# A helical minibinder against a CoA-binding protein

A phenylalanine, set in a helix between an arginine and a nearby leucine, marked the site studied here on a CoA-binding protein from Actinomycetota. The binder was an 84-residue minibinder that faced this surface with its first two helices. All structures were computed, and the effects of mutations on binding were likewise predicted in silico rather than measured.

Target sequence: MEFHDPEVIKSILTHYRSWAIVGASASQSRPSHGVMRFLDSLGYQVIPINPNGNEVLGKKCFPSLTAASSEYDIEVVDVFRKPSEVEAIALEAIAIGARAIWFQLGVVNTSAANTAKNGGLQVVMDTCPLIEIPKLGLSFDSWDKSSVQDKLRSTEEF

Starting binder sequence: NRREREREEAIREVREMFRNFYEFLKRRRDRFSREEIRPLMFAAFNSAVNYIRYKLPDFSDEEYDELEEEAREELKEILRNLVQ

Predicted complex (target, then binder):
């Protein structure tokens, strides 16, 4: 299965803490809500992205990746959108300088995944941290929720 | 038949996902209280329901409803253990 390499999955989950959640929802019945809750509980910094949202899990919701990137150094773009919608998201992830893009369960678009990879991102597709973290037996004992706040975007001289 | 085997495989994967996730959370009770585990297991359920639809794209709505109900019964079994 393309873009499902266990080493890439492990690398993303262990090297990056700042995750923008595209398709974030305040509704507990949506998969994005539960995944945000899990990542937040482990000490990841979760940044909800939804054009129509105000707040999710007590966190300010941003209308776009670009808007969020002005305040946060976004490392992972985690995508909960229809496969037909994700090419534009991959292009935006590249543009903001993200390090990885993760297309969630059922979000399968090989063209978008290749676009992201060719733009220099690590890519995972059609899986979920809820599955992979337990499978890999990852430990987060050394992670501290307060240290995640230090991923705020630094001032750049460009 | 093939359809029945696909159905059985999907529910087996859901059961494994729930068990692995629950065991992960339970082993870290210093980090995950009972209050936190319950909504997290519902998160796993919602992800499983979504995954079933993508794994089995040619199933009918009635077949998806049946699989969703089976997944819900798996979740209920795990949550019964949490109350203890």

Each candidate was made from the template, the best design up to that point, and compared with it. All mutations were in the binder.

## Met17Phe + Tyr51Arg

Met17, in helix 1, rested on target Ile131, and Tyr51, in helix 2, on target Leu105. The candidate performed on a par with the template in silico and was not retained. Phe17 reached target Leu130 as well as Ile131, while Arg51 only grazed Leu105. A gain may have offset a loss, or both mutations may have mattered little.

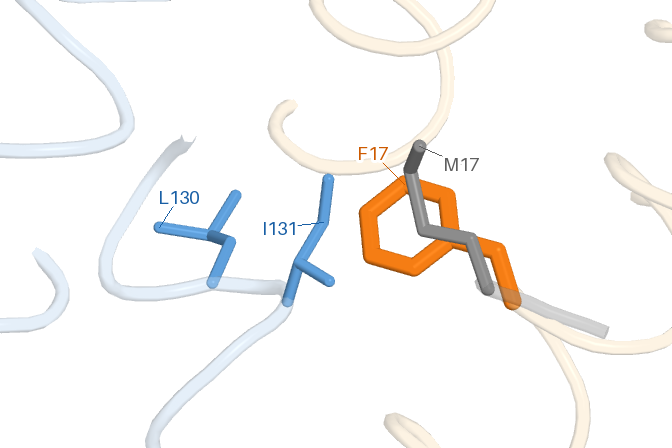
Met17Phe beside target Leu130 and Ile131, with the old side chain in gray, the new one in orange and target residues in blue. Here and below, any dashes link polar atoms that lie close in one sampled model; the text counts only contacts that most of the models share.

## Phe21Tyr + Arg31Phe

In helix 1, Phe21 lay against target Phe38 and Leu130. Arg31 touched target Leu42 and hydrogen-bonded to the backbone of Leu42 and Phe140. This pair underperformed severely in silico, yielding no reliable binding pose. Phenylalanine cannot donate arginine's hydrogen bonds, and tyrosine brings a hydroxyl to a nonpolar contact, so either could have been responsible.

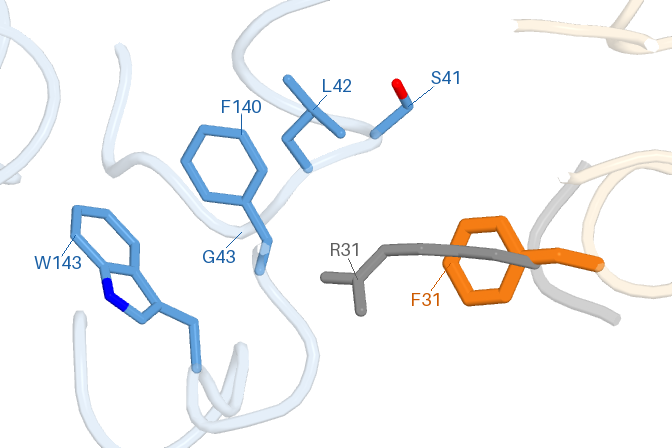
Arg31Phe, laid onto the template's pose, near target Ser41, Leu42, Gly43, Phe140 and Trp143.

## Phe42His

Binder Phe42, in helix 2, had no persistent contact with the target. Its replacement plainly outperformed the template in silico and became the new template. His42 made no persistent contact either, leaving the gain unexplained by the interface.

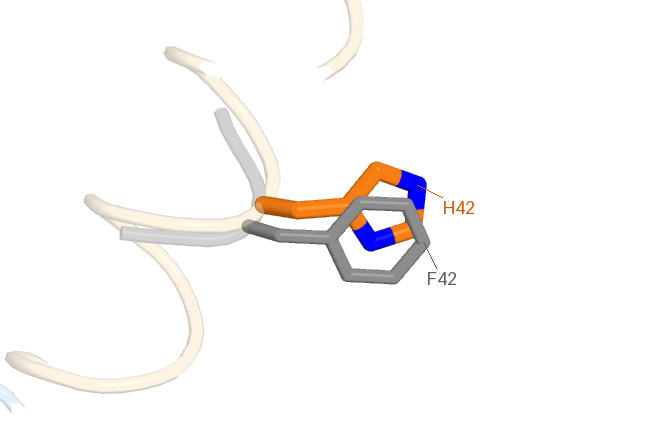
Phe42His, with no target residue close enough to be drawn.

## Leu40Ala

Leu40, in helix 2, nestled against target Arg37 and Phe38. With alanine there, the candidate underperformed by a wide margin in silico, and the model could not place it with confidence. Since this mutation stood alone, the cost belonged to position 40. A methyl group was probably too short to cover the aromatic ring and the arginine's aliphatic stem.

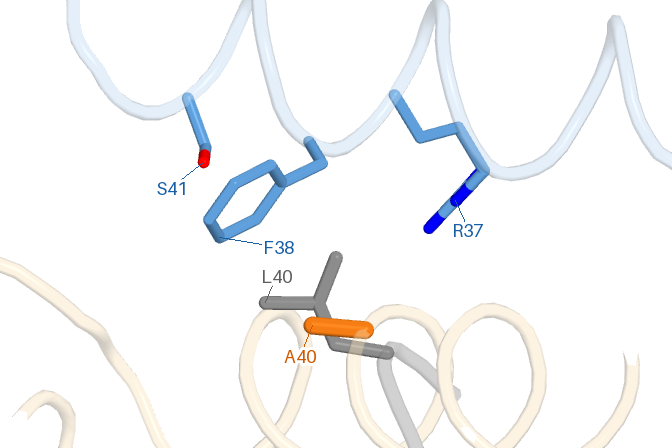
Leu40Ala beside target Arg37, Phe38 and Ser41.

## Phe21Tyr + Ala44Lys

Phe21 contacted target Phe38 and Leu130, while Ala44, in helix 2, just brushed Leu130. The combination underperformed drastically in silico and gave no dependable pose. Its shared mutation with the earlier pair cast suspicion on Tyr21, but a long, charged lysine beside a leucine was an equally plausible cause.

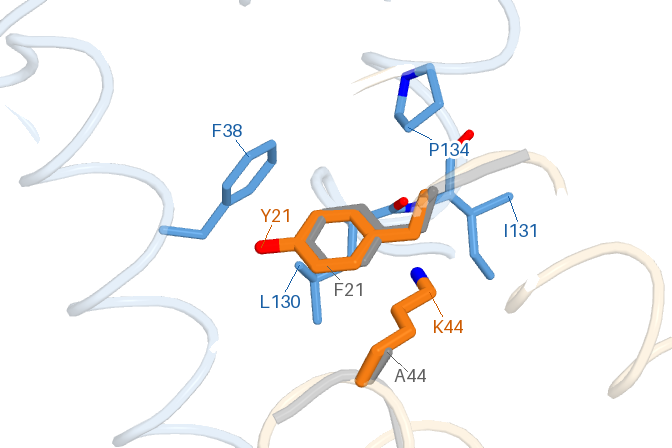
Phe21Tyr + Ala44Lys, laid onto the template's pose, near target Phe38, Leu130, Ile131 and Pro134.

## Ala43Thr + Tyr54Gln

Along helix 2, Ala43 sat against target Gly34 and Tyr54 against target Gly106. In silico, the candidate plainly underperformed. Thr43 added a contact with target Leu130, and Gln54 hydrogen-bonded to the Gly106 backbone. Binder Leu25, Phe32 and Glu36 also gained contacts, but Asn46 lost target Gln28 and Ser29, and Asn50 lost target Pro31. This redistribution suggested a shifted helix, perhaps because threonine took up more room against the glycine.

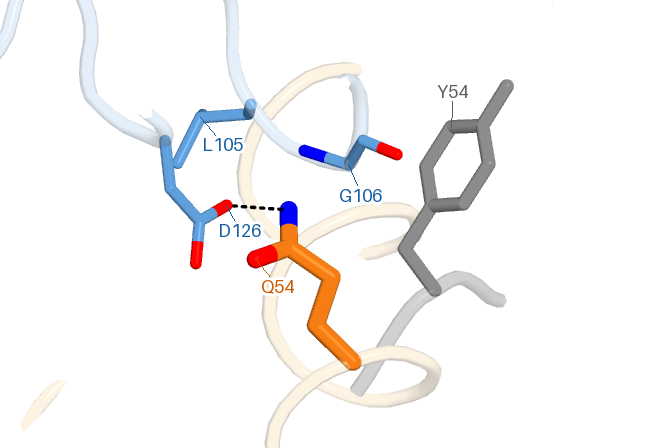
Tyr54Gln beside target Leu105, Gly106 and Asp126.

## Met17Ala + Leu40Phe

Met17 covered target Ile131, and Leu40 met target Arg37 and Phe38. Mutating both produced a candidate that underperformed heavily in silico. Ala17 no longer held the target, whereas Phe40 kept the leucine's partners. Binder Asn20 picked up target Pro134 and Lys135, and Tyr51 left target Leu105. Lost nonpolar coverage at 17, a poorly fitting ring at 40, or both could account for the drop.

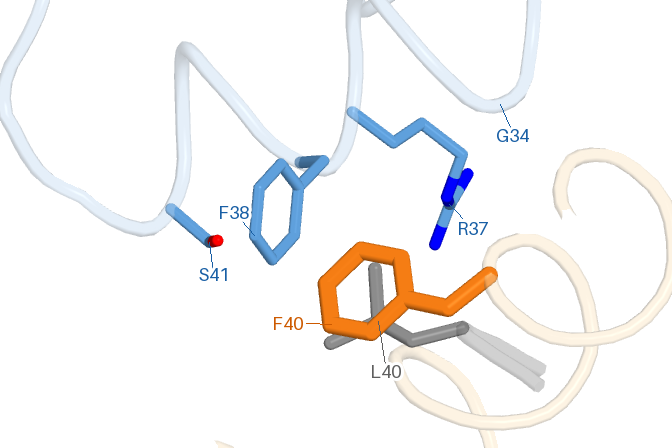
Leu40Phe among target Gly34, Arg37, Phe38 and Ser41.

## Tyr51Trp

Tyr51 leaned on target Leu105. Tryptophan left performance in silico essentially unchanged, and the template stayed as it was. Trp51 met the same leucine and found no new partner, so the larger ring apparently had little more to offer.

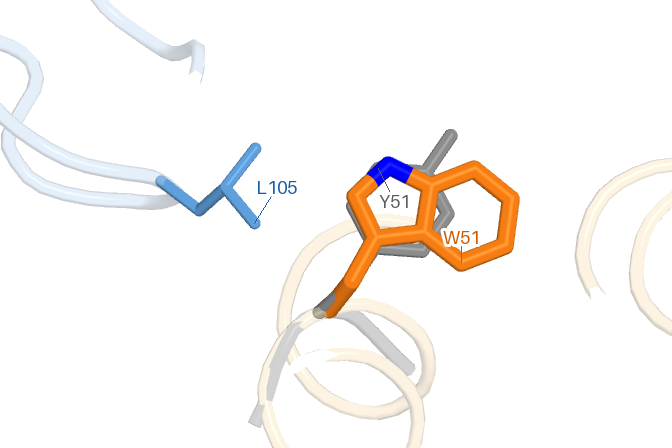
Tyr51Trp beside target Leu105.

## Leu25Ser + Ala43Phe

Leu25, in helix 1, lightly touched target Phe38, and Ala43 faced target Gly34. The candidate underperformed sharply in silico, with no trustworthy pose. Glycine lets a neighbouring helix approach closely, which may have left no space for a phenyl ring. Serine at 25 could also have weakened the binder's own hydrophobic packing.

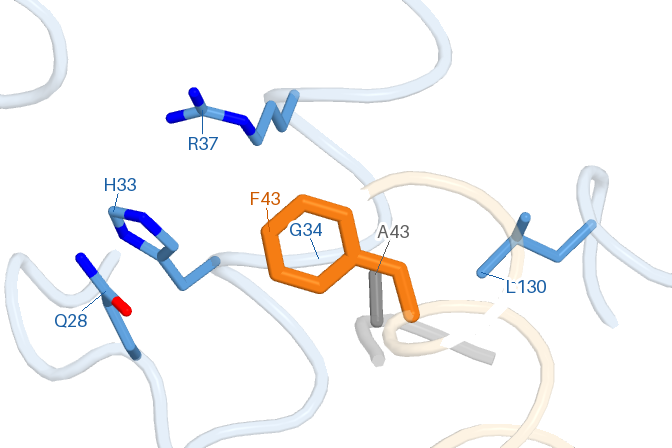
Ala43Phe among target Gln28, His33, Gly34, Arg37 and Leu130.

## Arg28Asn + Ser47Val

Binder Arg28, in helix 1, hydrogen-bonded to the backbone of target Leu138. Ser47, in helix 2, skimmed target Pro31, Val35, Leu105 and Leu130. Together the mutations clearly outperformed the template in silico, and both were carried forward.

Asn28 gave up the hydrogen bond and only grazed target Asp141, but Val47 settled against target Cys128, Leu130 and Ile131. Binder Asn20 gained target Pro134 and Lys135, and Arg31 came to rest on target Phe140. Replacing a hydroxyl with nonpolar bulk in such hydrophobic surroundings was the likeliest benefit, although valine was not tested alone.

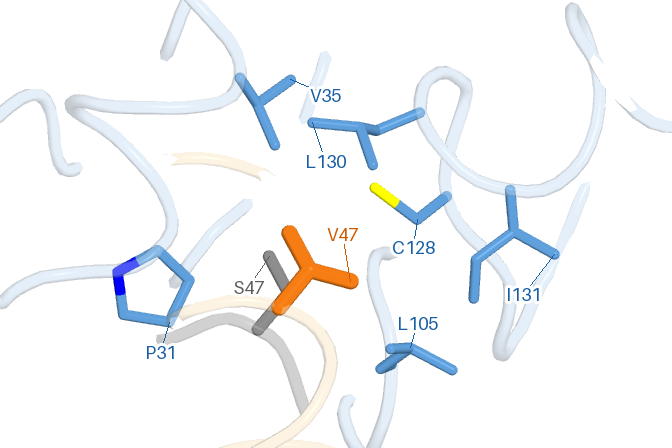
Ser47Val among target Pro31, Val35, Leu105, Cys128, Leu130 and Ile131.

## Phe21Met

Phe21 still bridged target Phe38 and Leu130. The methionine candidate matched the template in silico without displacing it. Met21 preserved both contacts and extended to target Pro134, suggesting that a flexible hydrophobic chain could do the work of the ring.

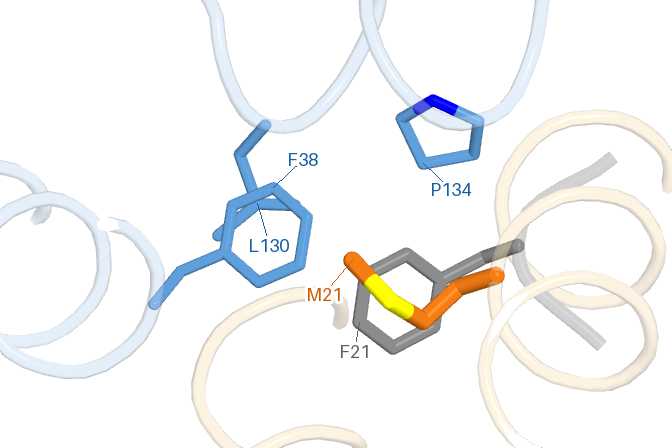
Phe21Met beside target Phe38, Leu130 and Pro134.

## Tyr51Lys

Tyr51 remained in contact with target Leu105. Lysine made no appreciable difference in silico and was not adopted. It only skirted target Leu105 and Ile131, which implied that close packing at this position contributed little to predicted binding.

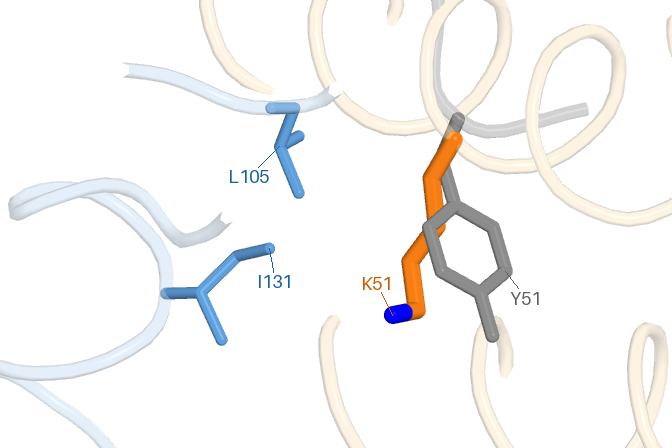
Tyr51Lys beside target Leu105 and Ile131.

## Phe24Ile + Pro39Trp

Phe24, in helix 1, was surrounded by target Phe38, Leu42, Ile133, Pro134 and Phe140. Pro39, in helix 2, touched target Arg37. A large underperformance followed in silico, and no convincing pose emerged. Isoleucine may have been unable to span the hydrophobic pocket, though the bulky tryptophan might also have obstructed the approach.

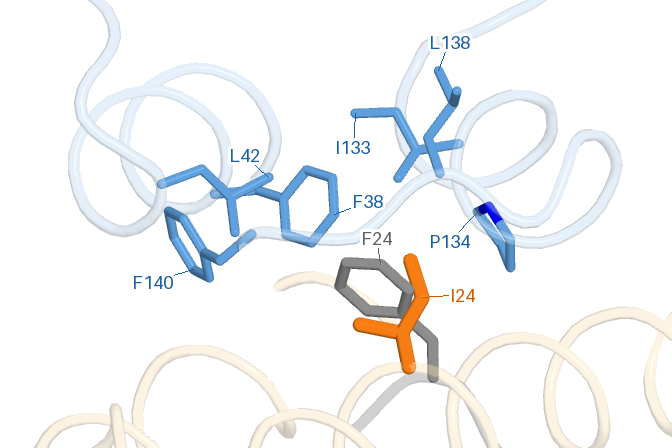
Phe24Ile among target Phe38, Leu42, Ile133, Pro134, Leu138 and Phe140.

## Phe32Ser + His42Glu

Phe32, in the loop between the helices, lay on target Ser41 and Leu42. Binder His42 by now touched target Gln28. This candidate plainly underperformed in silico. Neither new side chain kept a steady contact, and binder Arg31 lost its backbone hydrogen bond to target Lys145. Removing the ring may have loosened the loop's hold, but the glutamate's share could not be separated.

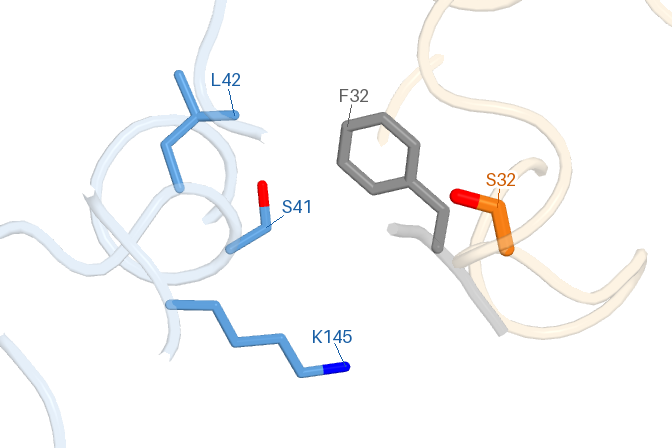
Phe32Ser near target Ser41, Leu42 and Lys145.

## Phe21Trp + Leu40Tyr

Phe21 contacted target Phe38 and Leu130, and Leu40 contacted target Arg37, Phe38 and Ser41. The larger aromatic pair underperformed greatly in silico. Trp21 touched target Leu130 and Pro134 and hydrogen-bonded to the Leu130 backbone, while Tyr40 hydrogen-bonded to Ser41. Both, however, had left Phe38, and binder Phe32, Asn46 and Val47 lost contacts too. The new hydrogen bonds apparently could not make up for the disrupted packing.

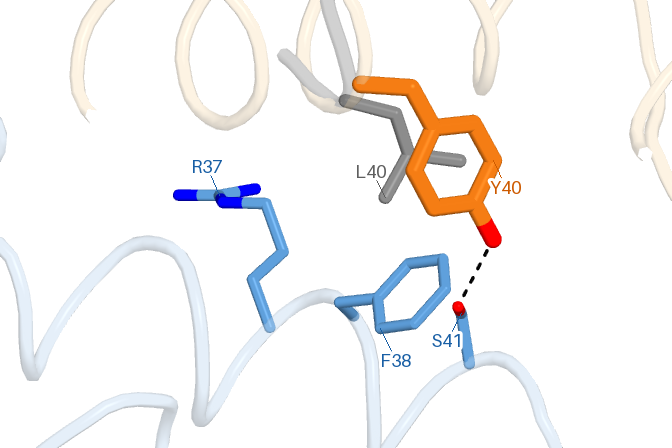
Leu40Tyr beside target Arg37, Phe38 and Ser41.

## Asn28His

Binder Asn28 made only glancing contact with target Asp141. In silico, histidine finished level with the template, so asparagine remained. His28 rested on target Phe140 and hydrogen-bonded to its backbone. These contacts may have repaid little more than the cost of displacing water from the polar groups.

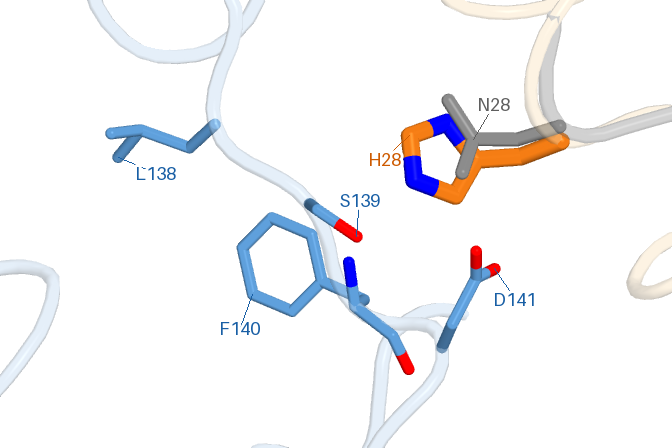
Asn28His near target Leu138, Ser139, Phe140 and Asp141.

## Pro39Gln + Val47Ser

Pro39 abutted target Arg37, and Val47 sat against target Cys128, Leu130 and Ile131. The candidate distinctly underperformed in silico. Gln39 hydrogen-bonded to Arg37, but Ser47 scarcely reached Leu130 and Ile131. Binder Arg31 gained packing on target Leu42, while Leu40, Asn46 and Tyr51 lost contacts. The result fitted a preference for valine at 47, though the glutamine may have contributed.

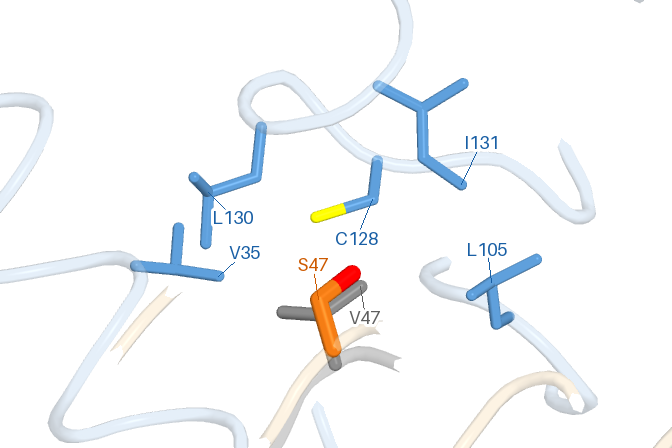
Val47Ser among target Val35, Leu105, Cys128, Leu130 and Ile131.

## Asn46Val + Tyr54Ala

In helix 2, Asn46 touched target Ser29 and hydrogen-bonded to the backbone of target Gln28. Tyr54 contacted target Gly106 and Asp126, hydrogen-bonding to the latter. The pair plainly outperformed the template in silico and was kept. Val46 lay against target Arg30 and Pro31, and Ala54 against target Leu105. Compact nonpolar side chains may have seated the helix better than the polar ones had, but their separate contributions remained unknown.

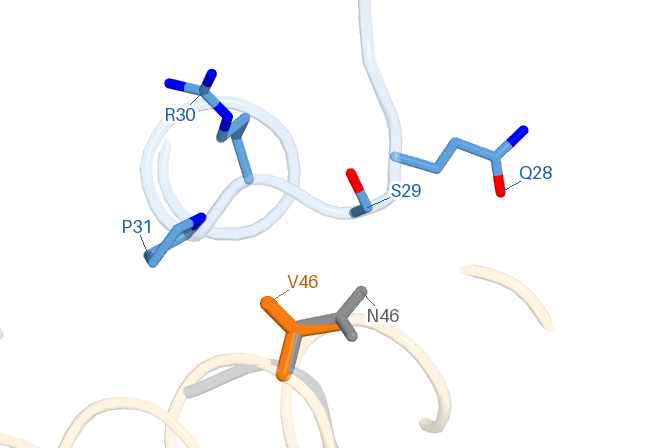
Asn46Val beside target Gln28, Ser29, Arg30 and Pro31.

## The resulting design

The best design combined Arg28Asn + Phe42His + Asn46Val + Ser47Val + Tyr54Ala. It far outperformed the starting binder in silico, and its interface was predicted with confidence. In that model, binder His42 hydrogen-bonded to the target Gln28 backbone, and binder Glu36 formed a salt bridge with target Lys145.

Final binder sequence: NRREREREEAIREVREMFRNFYEFLKRNRDRFSREEIRPLMHAAFVVAVNYIRAKLPDFSDEEYDELEEEAREELKEILRNLVQ

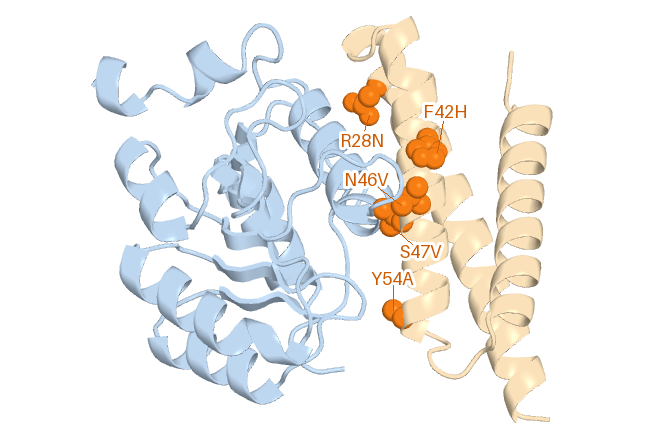
The whole final complex, with the target in pale blue, the binder in pale orange and side chains that differ from the start as orange spheres.

## What the target wants from a binder

The predictions favored well-fitted hydrophobic packing around target Phe38, Leu130 and Ile131. On the binder, this meant leucine at 40, phenylalanine or methionine at 21, and valine at 47. Mostly on evidence from paired mutations, they also favored a sizeable hydrophobic residue at 17, phenylalanine at 24 and 32, and arginine at 31 to hydrogen-bond with the target backbone.

Along helix 2, the preferred design had alanine at 43 facing target Gly34, histidine at 42, and valine at 46 together with alanine at 54. Position 51 tolerated aromatic and basic side chains, and position 28 accepted asparagine or histidine.

The clearest change to avoid was shortening Leu40 to alanine. The predictions also disfavored combinations that put aromatic rings at 40, tyrosine or tryptophan at 21, or added bulk at 39, 43 or 44. New hydrogen bonds did not rescue candidates that lost nonpolar packing.